Edits to a minibinder against DNA polymerase III subunit chi

The target was DNA polymerase III subunit chi from Gammaproteobacteria.

Target sequence: MANETRIDFYVLENSNGQGRLRVACRVTEKAYRAGHRVHVLARDAEEAGVLDDLLWTFSQSSFIPHALATPQNDERSSPVRVSHCLPNATDIDTLISLANEPIANYTEFSRIAEVVGTAIEDKAIGRTHFRFYRDAGLIPNTHTITSP

Starting binder sequence: SEELKKAMFRVVKEEGKPLQAFAAEAEAEGTPEAMAELERRKAEWFDLAKEYLEYVERLRRAQERQQ

A model of the two together, with the target as the first chain:
Amino acid sequence: MANETRIDFYVLENSNGQGRLRVACRVTEKAYRAGHRVHVLARDAEEAGVLDDLLWTFSQSSFIPHALATPQNDERSSPVRVSHCLPNATDIDTLISLANEPIANYTEFSRIAEVVGTAIEDKAIGRTHFRFYRDAGLIPNTHTITSP
Amino acid sequence: SEELKKAMFRVVKEEGKPLQAFAAEAEAEGTPEAMAELERRKAEWFDLAKEYLEYVERLRRAQERQQ
């Protein structure tokens, strides 16, 4: 139902550079291949740009149509969009969050995927987001990632 | 060199963007012929992406040898 947002936490177990962003790309790929409209929410404009570039080349076998969301490029033709500002939930099947804050309007989304990196700060953010959704009455699913 | 790496990445994006537009049109058309052409173009694009990633790996390994 509309109030039963699915929450997935992808928790990295080891550190290897851009592991957090690469997991976001892999989750994006799986959702895209399932026919879903995907939005990826980065922490800031710099991270959004890096992720936009990484989606081109994170895998030798993946072609994922995507666009960086800007005021001039807010076209809905791309099945995957990347931004650093929380989007309108319209036409989004999966929101992938790399943001520092939990998704306060989570009820507007069908699925939210949170990616938790290995740094101490990332783990603390992840625990805060997990508690937020649990306090809201949701039961997040947790996936341990050992190979990003 | 770093200059060549950047040039190769630029080609991957420059070829990938029109492929994205073609993919949207092919999927909207939905005919077997349009989808087959899309797969052929994707295969060509994958060759570009593979060359880039292989070059990046060669650069990474060369840097490790100098440490």
């Amino acid at each position: 139902m509309a109030n039963e947002t699915r929450i997935d936490f992808y928790v990295l177990e080891n550190s290897n550079g851009q592991g957090r962003l690469r997991v976001a790309c892999r989750v994006t790929e799986k959702a895209y291949r399932a026919g879903h409209r995907v939005h990826v929410l980065a922490r800031d404009a710099e991270e959004a740009g890096v992720l936009d570039d990484l989606l081109w080349t994170f895998s030798q076998s993946s072609f994922i149509p995507h666009a960086l969301a800007t005021p001039q490029n807010d076209e809905r033709s791309s099945p995957v969009r990347v931004s650093h500002c929380l989007p309108n939930a319209t036409d989004i099947d999966t929101l992938i969050s790399l943001a520092n804050e939990p998704i306060a309007n989570y009820t507007e989304f069908s699925r939210i995927a949170e990616v938790v990196g290995t740094a101490i700060e990332d783990k603390a953010i992840g625990r805060t987001h997990f508690r937020f959704y649990r306090d809201a009455g949701l039961i997040p699913n947790t996936h341990t990632i050992t190979s990003p | 060199s770093e200059e060549l790496k950047k040039a190769m990445f630029r080609v991957v994006k420059e070829e990938g963007k029109p492929l994205q537009a073609f993919a949207a049109e092919a999927e909207a058309e939905g005919t077997p012929e349009a989808m087959a052409e899309l797969e052929r173009r994707k295969a060509e694009w994958f060759d570009l992406a593979k060359e880039y990633l292989e070059y990046v790996e060669r650069l990474r390994r060369a840097q490790e040898r100098q440490q």

All structures and changes in binding described here were predicted by computation, and none was verified by measurement.

The first mutant, p.Pro32Gly, ranked higher than the starting binder and became the working design. Neither proline nor glycine at this position in helix 2 made steady contact with the target, so the contacts did not explain the gain.

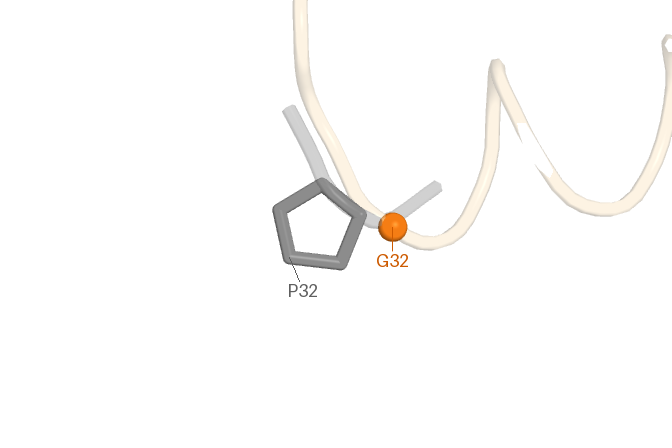
The p.Pro32Gly site, with no target residue near enough to draw; close-ups show old side chains in gray, new ones in orange and target residues in blue. Dashes in these pictures mark polar contacts in a single prediction; the text counts only contacts that most of the models share.

The mutant p.Phe9Leu + p.Lys13Glu + p.Lys17Thr was far inferior by the score and gave no reliable pose. All three original residues in helix 1 had touched target Trp56. Phe9 had also rested against target Asp53 and Thr57, and Lys13 had formed a salt bridge with that aspartate. Glutamate would put like charges together there, although no single edit could be blamed.

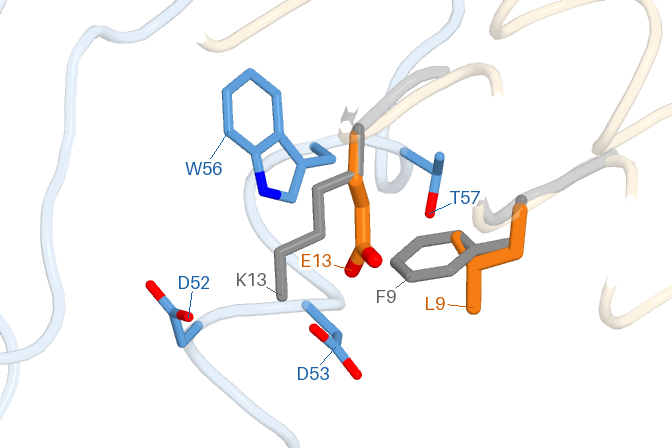
The edits p.Phe9Leu and p.Lys13Glu, overlaid on the earlier pose beside target Asp52, Asp53, Trp56 and Thr57.

With p.Leu19Val + p.Lys50Glu + p.Tyr52Ile, the binder ranked much lower. Valine in helix 1 preserved the contact with target Phe63, but in helix 2 position 50 lost target Gln60 and position 52 lost target Thr57. Binder Phe9, Lys17 and Gln20 also gave up contacts, while Lys13 gained a salt bridge to target Asp52. The interface appeared to have loosened, with the share of each edit unresolved.

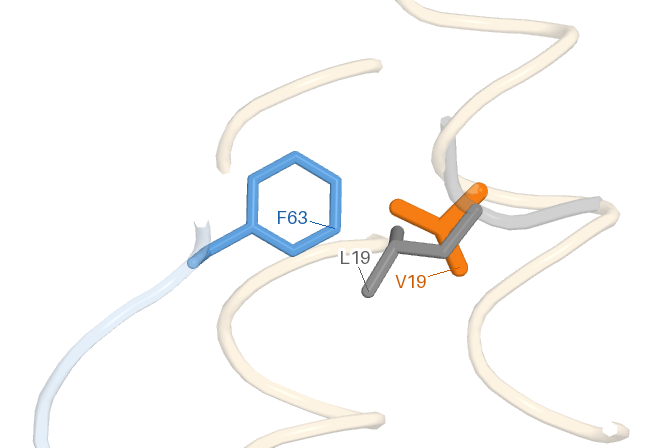
The edit p.Leu19Val beside target Phe63.

The single edit p.Lys42Tyr was predicted to impair binding severely, and no dependable pose emerged. Lys42 in helix 2 had lain against target Phe63. A slender, flexible lysine can drape along an aromatic ring, whereas the rigid tyrosine may not have fitted among the other binder residues surrounding it.

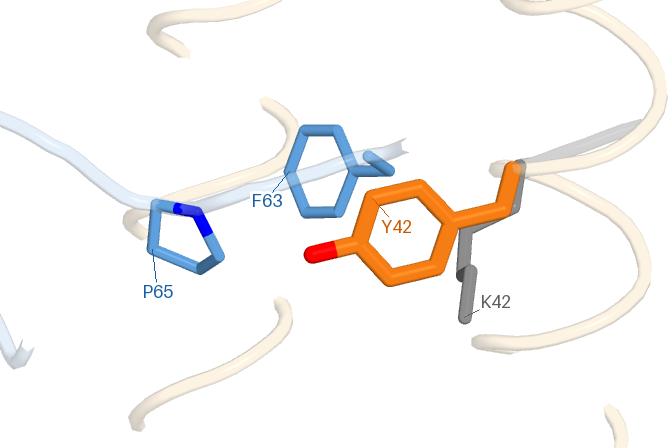
The edit p.Lys42Tyr, overlaid on the earlier pose near target Phe63 and Pro65.

The mutant p.Ala49Lys was superior by the score and became the working design. Alanine in helix 2 had made no lasting target contact. Lysine reached far enough to hydrogen-bond to the backbone of target Trp56, Ser59 and Ser62, form a further bond to Ser62 and lie against Gln60. Its amino group probably suited the backbone carbonyl oxygens gathered where the target helix gives way to a loop. Elsewhere, binder Ala23 gained contact with target Phe63, and Gln20 lost its backbone bond to target His66.

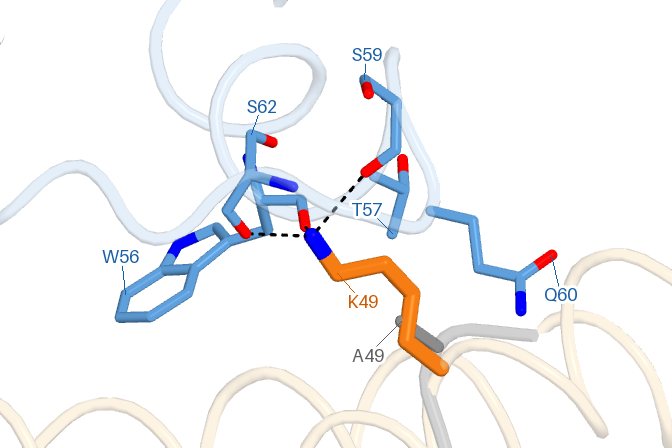
The edit p.Ala49Lys among target Trp56, Thr57, Ser59, Gln60 and Ser62.

The edit p.Gln20Trp ranked far lower. Glutamine in helix 1 had touched target Trp56, Phe63 and Pro65; tryptophan kept Trp56 and Pro65 but exchanged Phe63 for Ala67 and Ser78. Binder Lys17 lost its contact with target Trp56 as Val12 gained one. The large ring may have shifted the helix, at a cost that its new contacts did not repay.

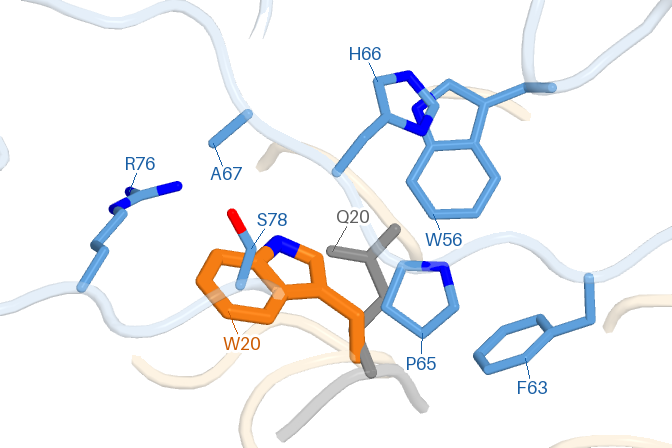
The edit p.Gln20Trp near target Trp56, Phe63, Pro65, Ala67 and Ser78.

A large impairment of binding was predicted for p.Lys17Tyr + p.Trp45Ile + p.Lys49Ile, which could not be placed with confidence. Binder Lys17 had touched target Trp56, and Trp45 in helix 2 had met both target Trp56 and Phe63. Isoleucine offered less surface at position 45 and no side-chain hydrogen-bond donor at position 49. Either loss was a plausible cause, as was the new ring at position 17.

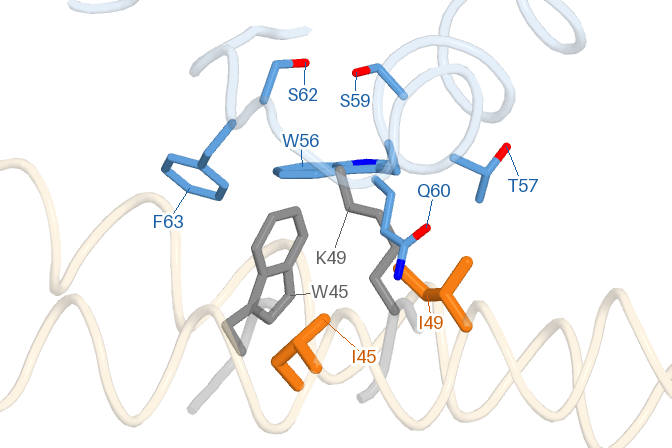
The edits p.Lys49Ile and p.Trp45Ile near target Trp56, Ser59, Ser62 and Phe63.

The mutant p.Leu4Thr ranked level with the working design and was not retained. Neither residue, near the start of helix 1, engaged the target steadily. Binder Gln20 recovered its backbone bond to target His66, without evident benefit.

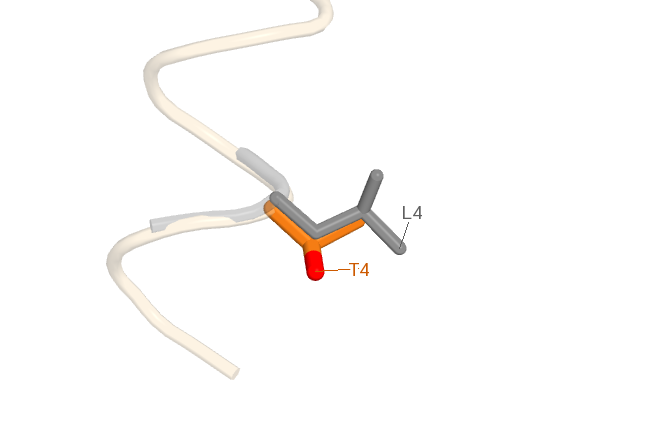
The p.Leu4Thr site, with no target residue close enough to show.

Predicted binding was essentially unchanged by p.Glu54Asp, and the edit was set aside. It shortened an acidic side chain in helix 2 that had no steady target contact before or after. Binder Gln20 gained a hydrogen bond to the backbone of target Ile64.

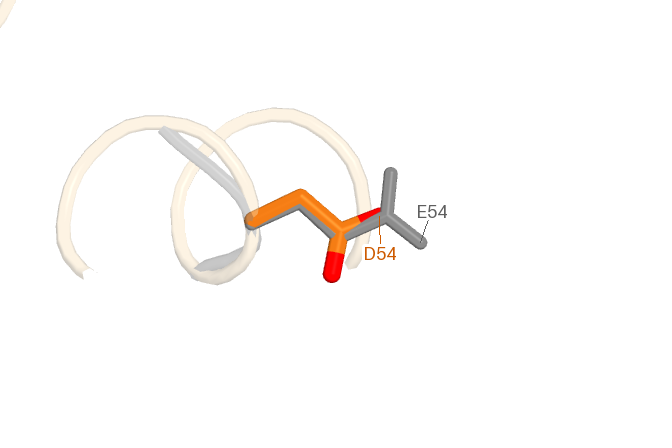
The p.Glu54Asp site, with no target residue within drawing range.

The mutant p.Gln20Ala was comparable by the score, and the working design stayed as it was. Of the three target residues touched by glutamine, alanine kept only Pro65, and binder Phe9 and Lys17 both lost contact with target Trp56. Together with the tryptophan result, this suggested that position 20 tolerated trimming better than added bulk.

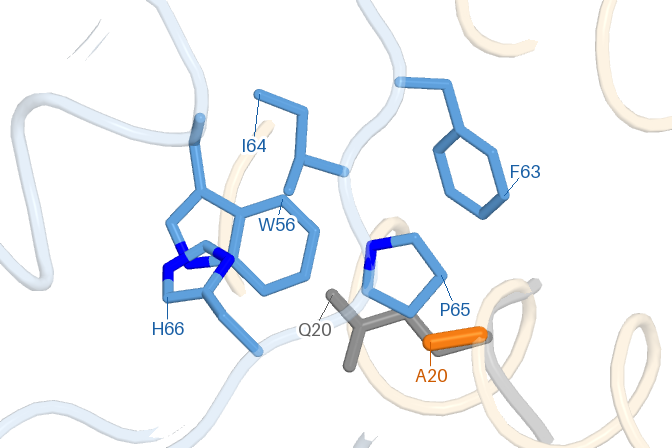
The edit p.Gln20Ala near target Trp56, Phe63 and Pro65.

The edit p.Tyr52Asp was far inferior by the score. Binder Tyr52 had rested on target Thr57, and aspartate made no steady contact in its place. Binder Phe9 also lost target Asp53 and Trp56, although Gln20 regained its bond to the target His66 backbone. The tyrosine ring probably covered the threonine and helped seat Phe9, which a short, charged side chain could not do.

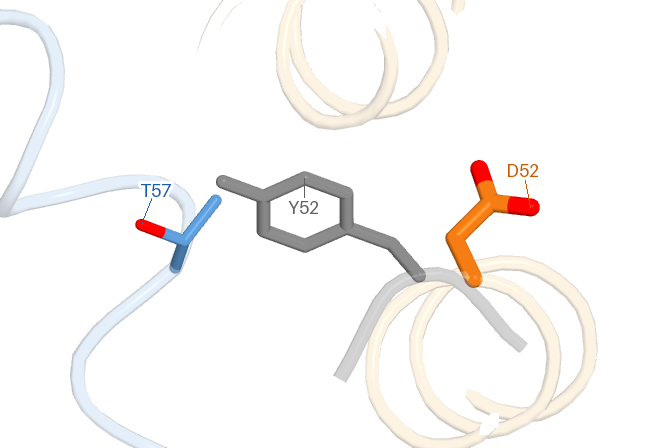
The edit p.Tyr52Asp beside target Thr57.

The combination p.Lys17Leu + p.Gln20His + p.Tyr52Gly ranked much lower. Position 17 moved from target Trp56 to Pro65, His66 and Ser78, while position 20 kept target Phe63 and Pro65 but exchanged Trp56 for Pro79. Glycine left target Thr57 untouched, and binder Phe9 and Ala23 lost contacts. Helix 1 seemed to have slid away from target Trp56. The loss of tyrosine fitted the earlier results, but its effect was not isolated here.

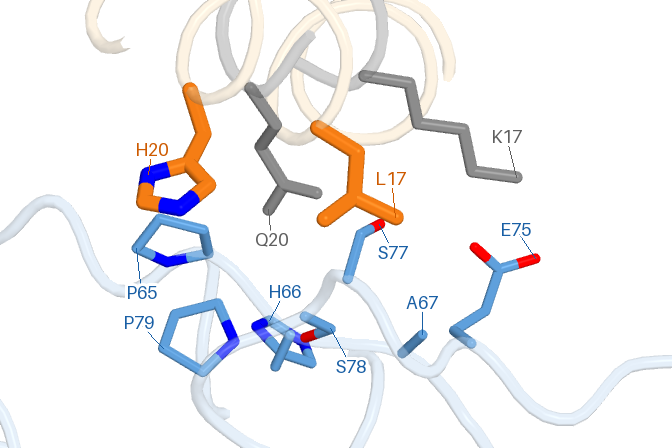
The edits p.Gln20His and p.Lys17Leu near target Pro65, His66, Ser78 and Pro79.

The mutant p.Phe46Trp + p.Lys49Met + p.Tyr52Ser was predicted to impair binding greatly and yielded no trustworthy pose. In helix 2, it enlarged the ring that had lain along target Ser61, Ser62 and Phe63, removed the amino group bonded to the target backbone, and took away the ring on target Thr57. Methionine resembles lysine in shape but cannot donate those bonds; any of the three edits could have contributed.

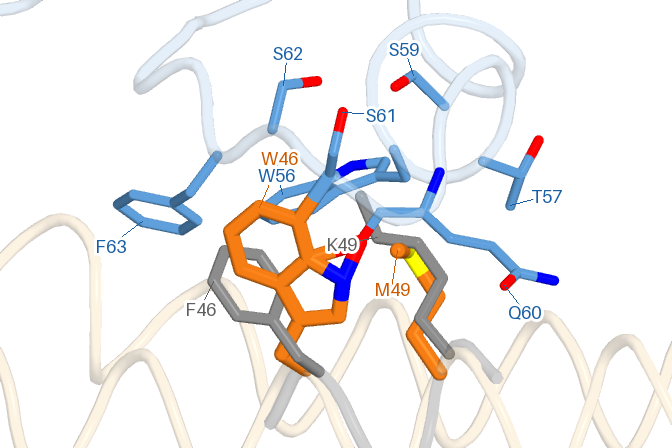
The edits p.Phe46Trp and p.Lys49Met near target Trp56, Ser59, Gln60, Ser61, Ser62 and Phe63.

On its own, p.Lys49Tyr ranked far lower, leaving the pose uncertain. Tyrosine's single hydroxyl could hardly reproduce lysine's bonds to target Trp56, Ser59 and Ser62. Because the earlier alanine had supported a pose without those bonds, the ring probably also crowded the site.

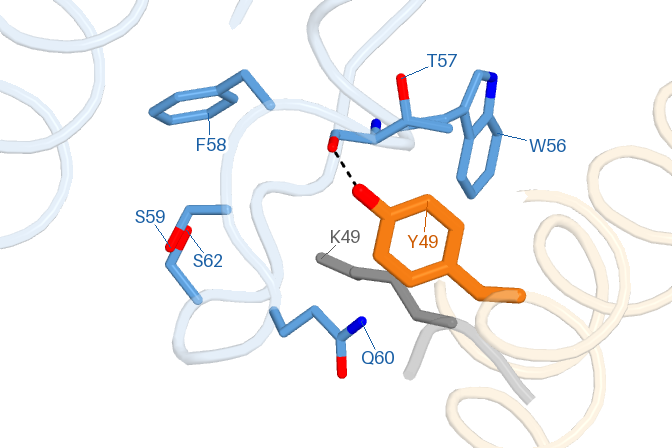
The edit p.Lys49Tyr near target Trp56, Ser59, Gln60 and Ser62.

The edit p.Leu53Met made no appreciable difference to predicted binding and was not adopted. Leucine in helix 2 had touched target Gln60, and methionine touched both Gln60 and Ser59. Either medium-sized nonpolar side chain apparently served against this loop.

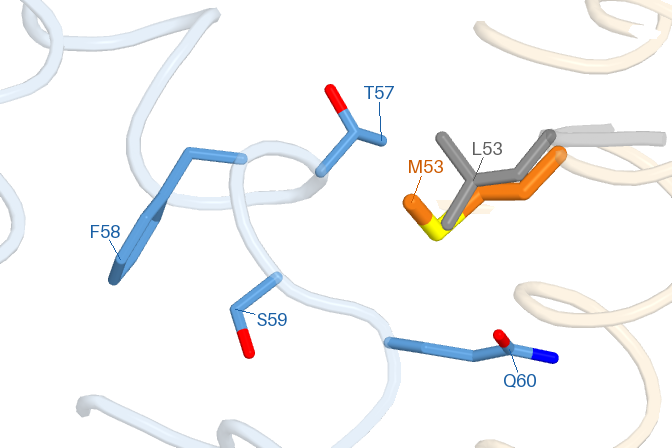
The edit p.Leu53Met beside target Ser59 and Gln60.

By the score, p.Val12Asp + p.Leu19Phe + p.Ala23Met was greatly inferior, and no convincing pose was found. In helix 1, Val12 had only grazed target Thr57, while Leu19 and Ala23 had both met target Phe63. An acid near the target's aspartates, extra bulk around its phenylalanine, or both might have been responsible.

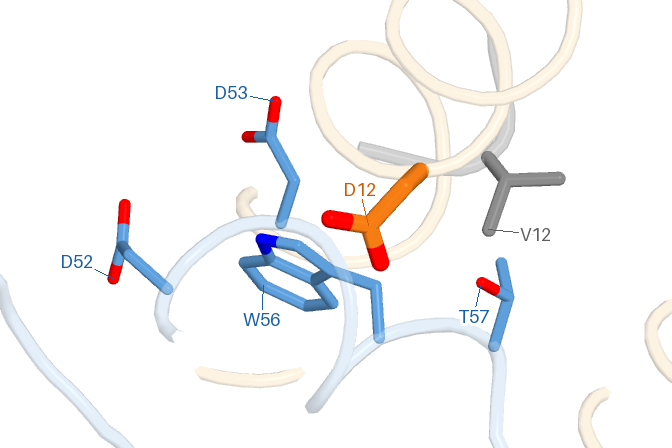
The edit p.Val12Asp, overlaid on the earlier pose near target Asp52, Asp53, Trp56 and Thr57.

The mutant p.Pro18Lys + p.Gln20Ala + p.Thr31Ser was predicted to improve binding and became the working design. Position 18 in helix 1 and position 31 in the loop had no steady target contact before or after, and Ala20 again touched only target Pro65. Binder Phe9 lost target Trp56, and Lys49 lost its additional bond to target Ser62 but kept those to the backbone. The contacts did not account for the gain. Since p.Gln20Ala alone had been neutral, the benefit presumably involved one or both of the other edits, perhaps through the binder's own fold.

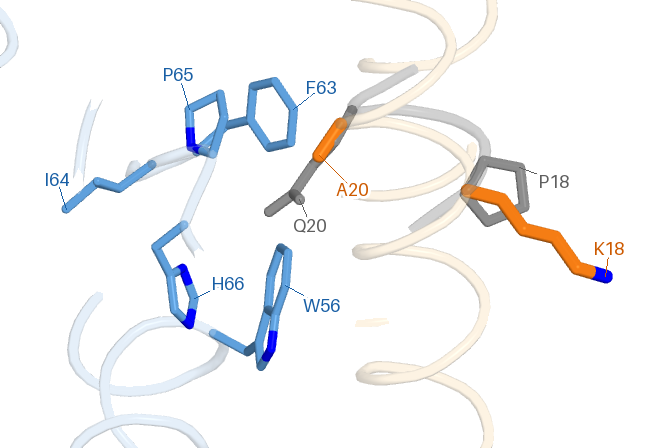
The edits p.Gln20Ala and p.Pro18Lys, with target Trp56, Phe63 and Pro65.

The mutant p.Lys17Gln ranked about equally and was not carried forward. Glutamine lay against target Trp56 as lysine had, suggesting that a long, flexible side chain mattered more there than a positive charge.

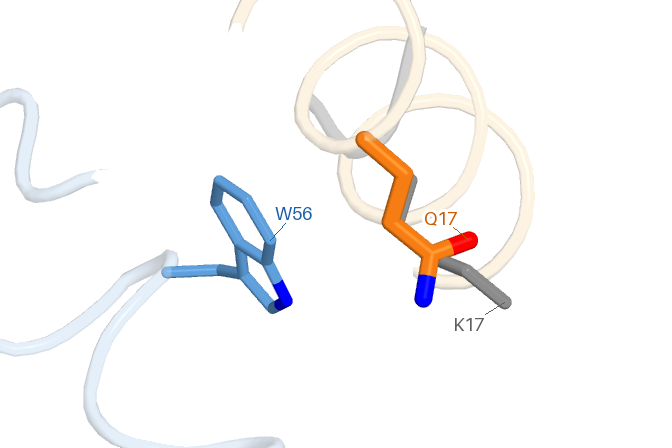
The edit p.Lys17Gln beside target Trp56.

The best design overall therefore carried p.Pro18Lys + p.Gln20Ala + p.Thr31Ser + p.Pro32Gly + p.Ala49Lys. It ranked far higher than the starting binder, and its interface was predicted with confidence.

Final binder sequence: SEELKKAMFRVVKEEGKKLAAFAAEAEAEGSGEAMAELERRKAEWFDLKKEYLEYVERLRRAQERQQ

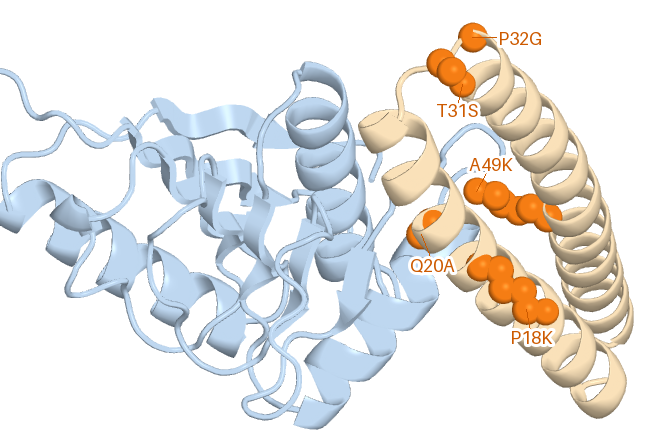
The whole final complex, with the target in pale blue, the binder in pale orange and side chains that differ from the start as orange spheres.

The predictions favored a binder that enclosed target Trp56 and Phe63 and supplied positive charges to the polar groups beside them. In the final model, binder Trp45 spanned both rings, Lys13 and Lys17 lay against target Trp56, and Leu19, Ala23, Lys42 and Phe46 surrounded target Phe63. Binder Phe9 and Tyr52 covered target Thr57, and Lys13 paired with target Asp52 and Asp53, although the roles of Phe9, Lys13, Trp45 and Phe46 were never tested singly. The clearest preferences were for lysine at binder position 49, donating hydrogen bonds to the target backbone, and for tyrosine at position 52, where every replacement tried belonged to a much lower-ranked mutant.

The predictions left some freedom in the binder, accepting lysine or glutamine at position 17, glutamine or alanine at position 20, and leucine or methionine at position 53. They argued against bulky aromatic rings at positions 20, 42 and 49 and, less directly, against acidic side chains near target Asp52 and Asp53. They also favored glycine over proline at binder position 32, away from the target, while additional contacts alone did not reliably improve predicted binding.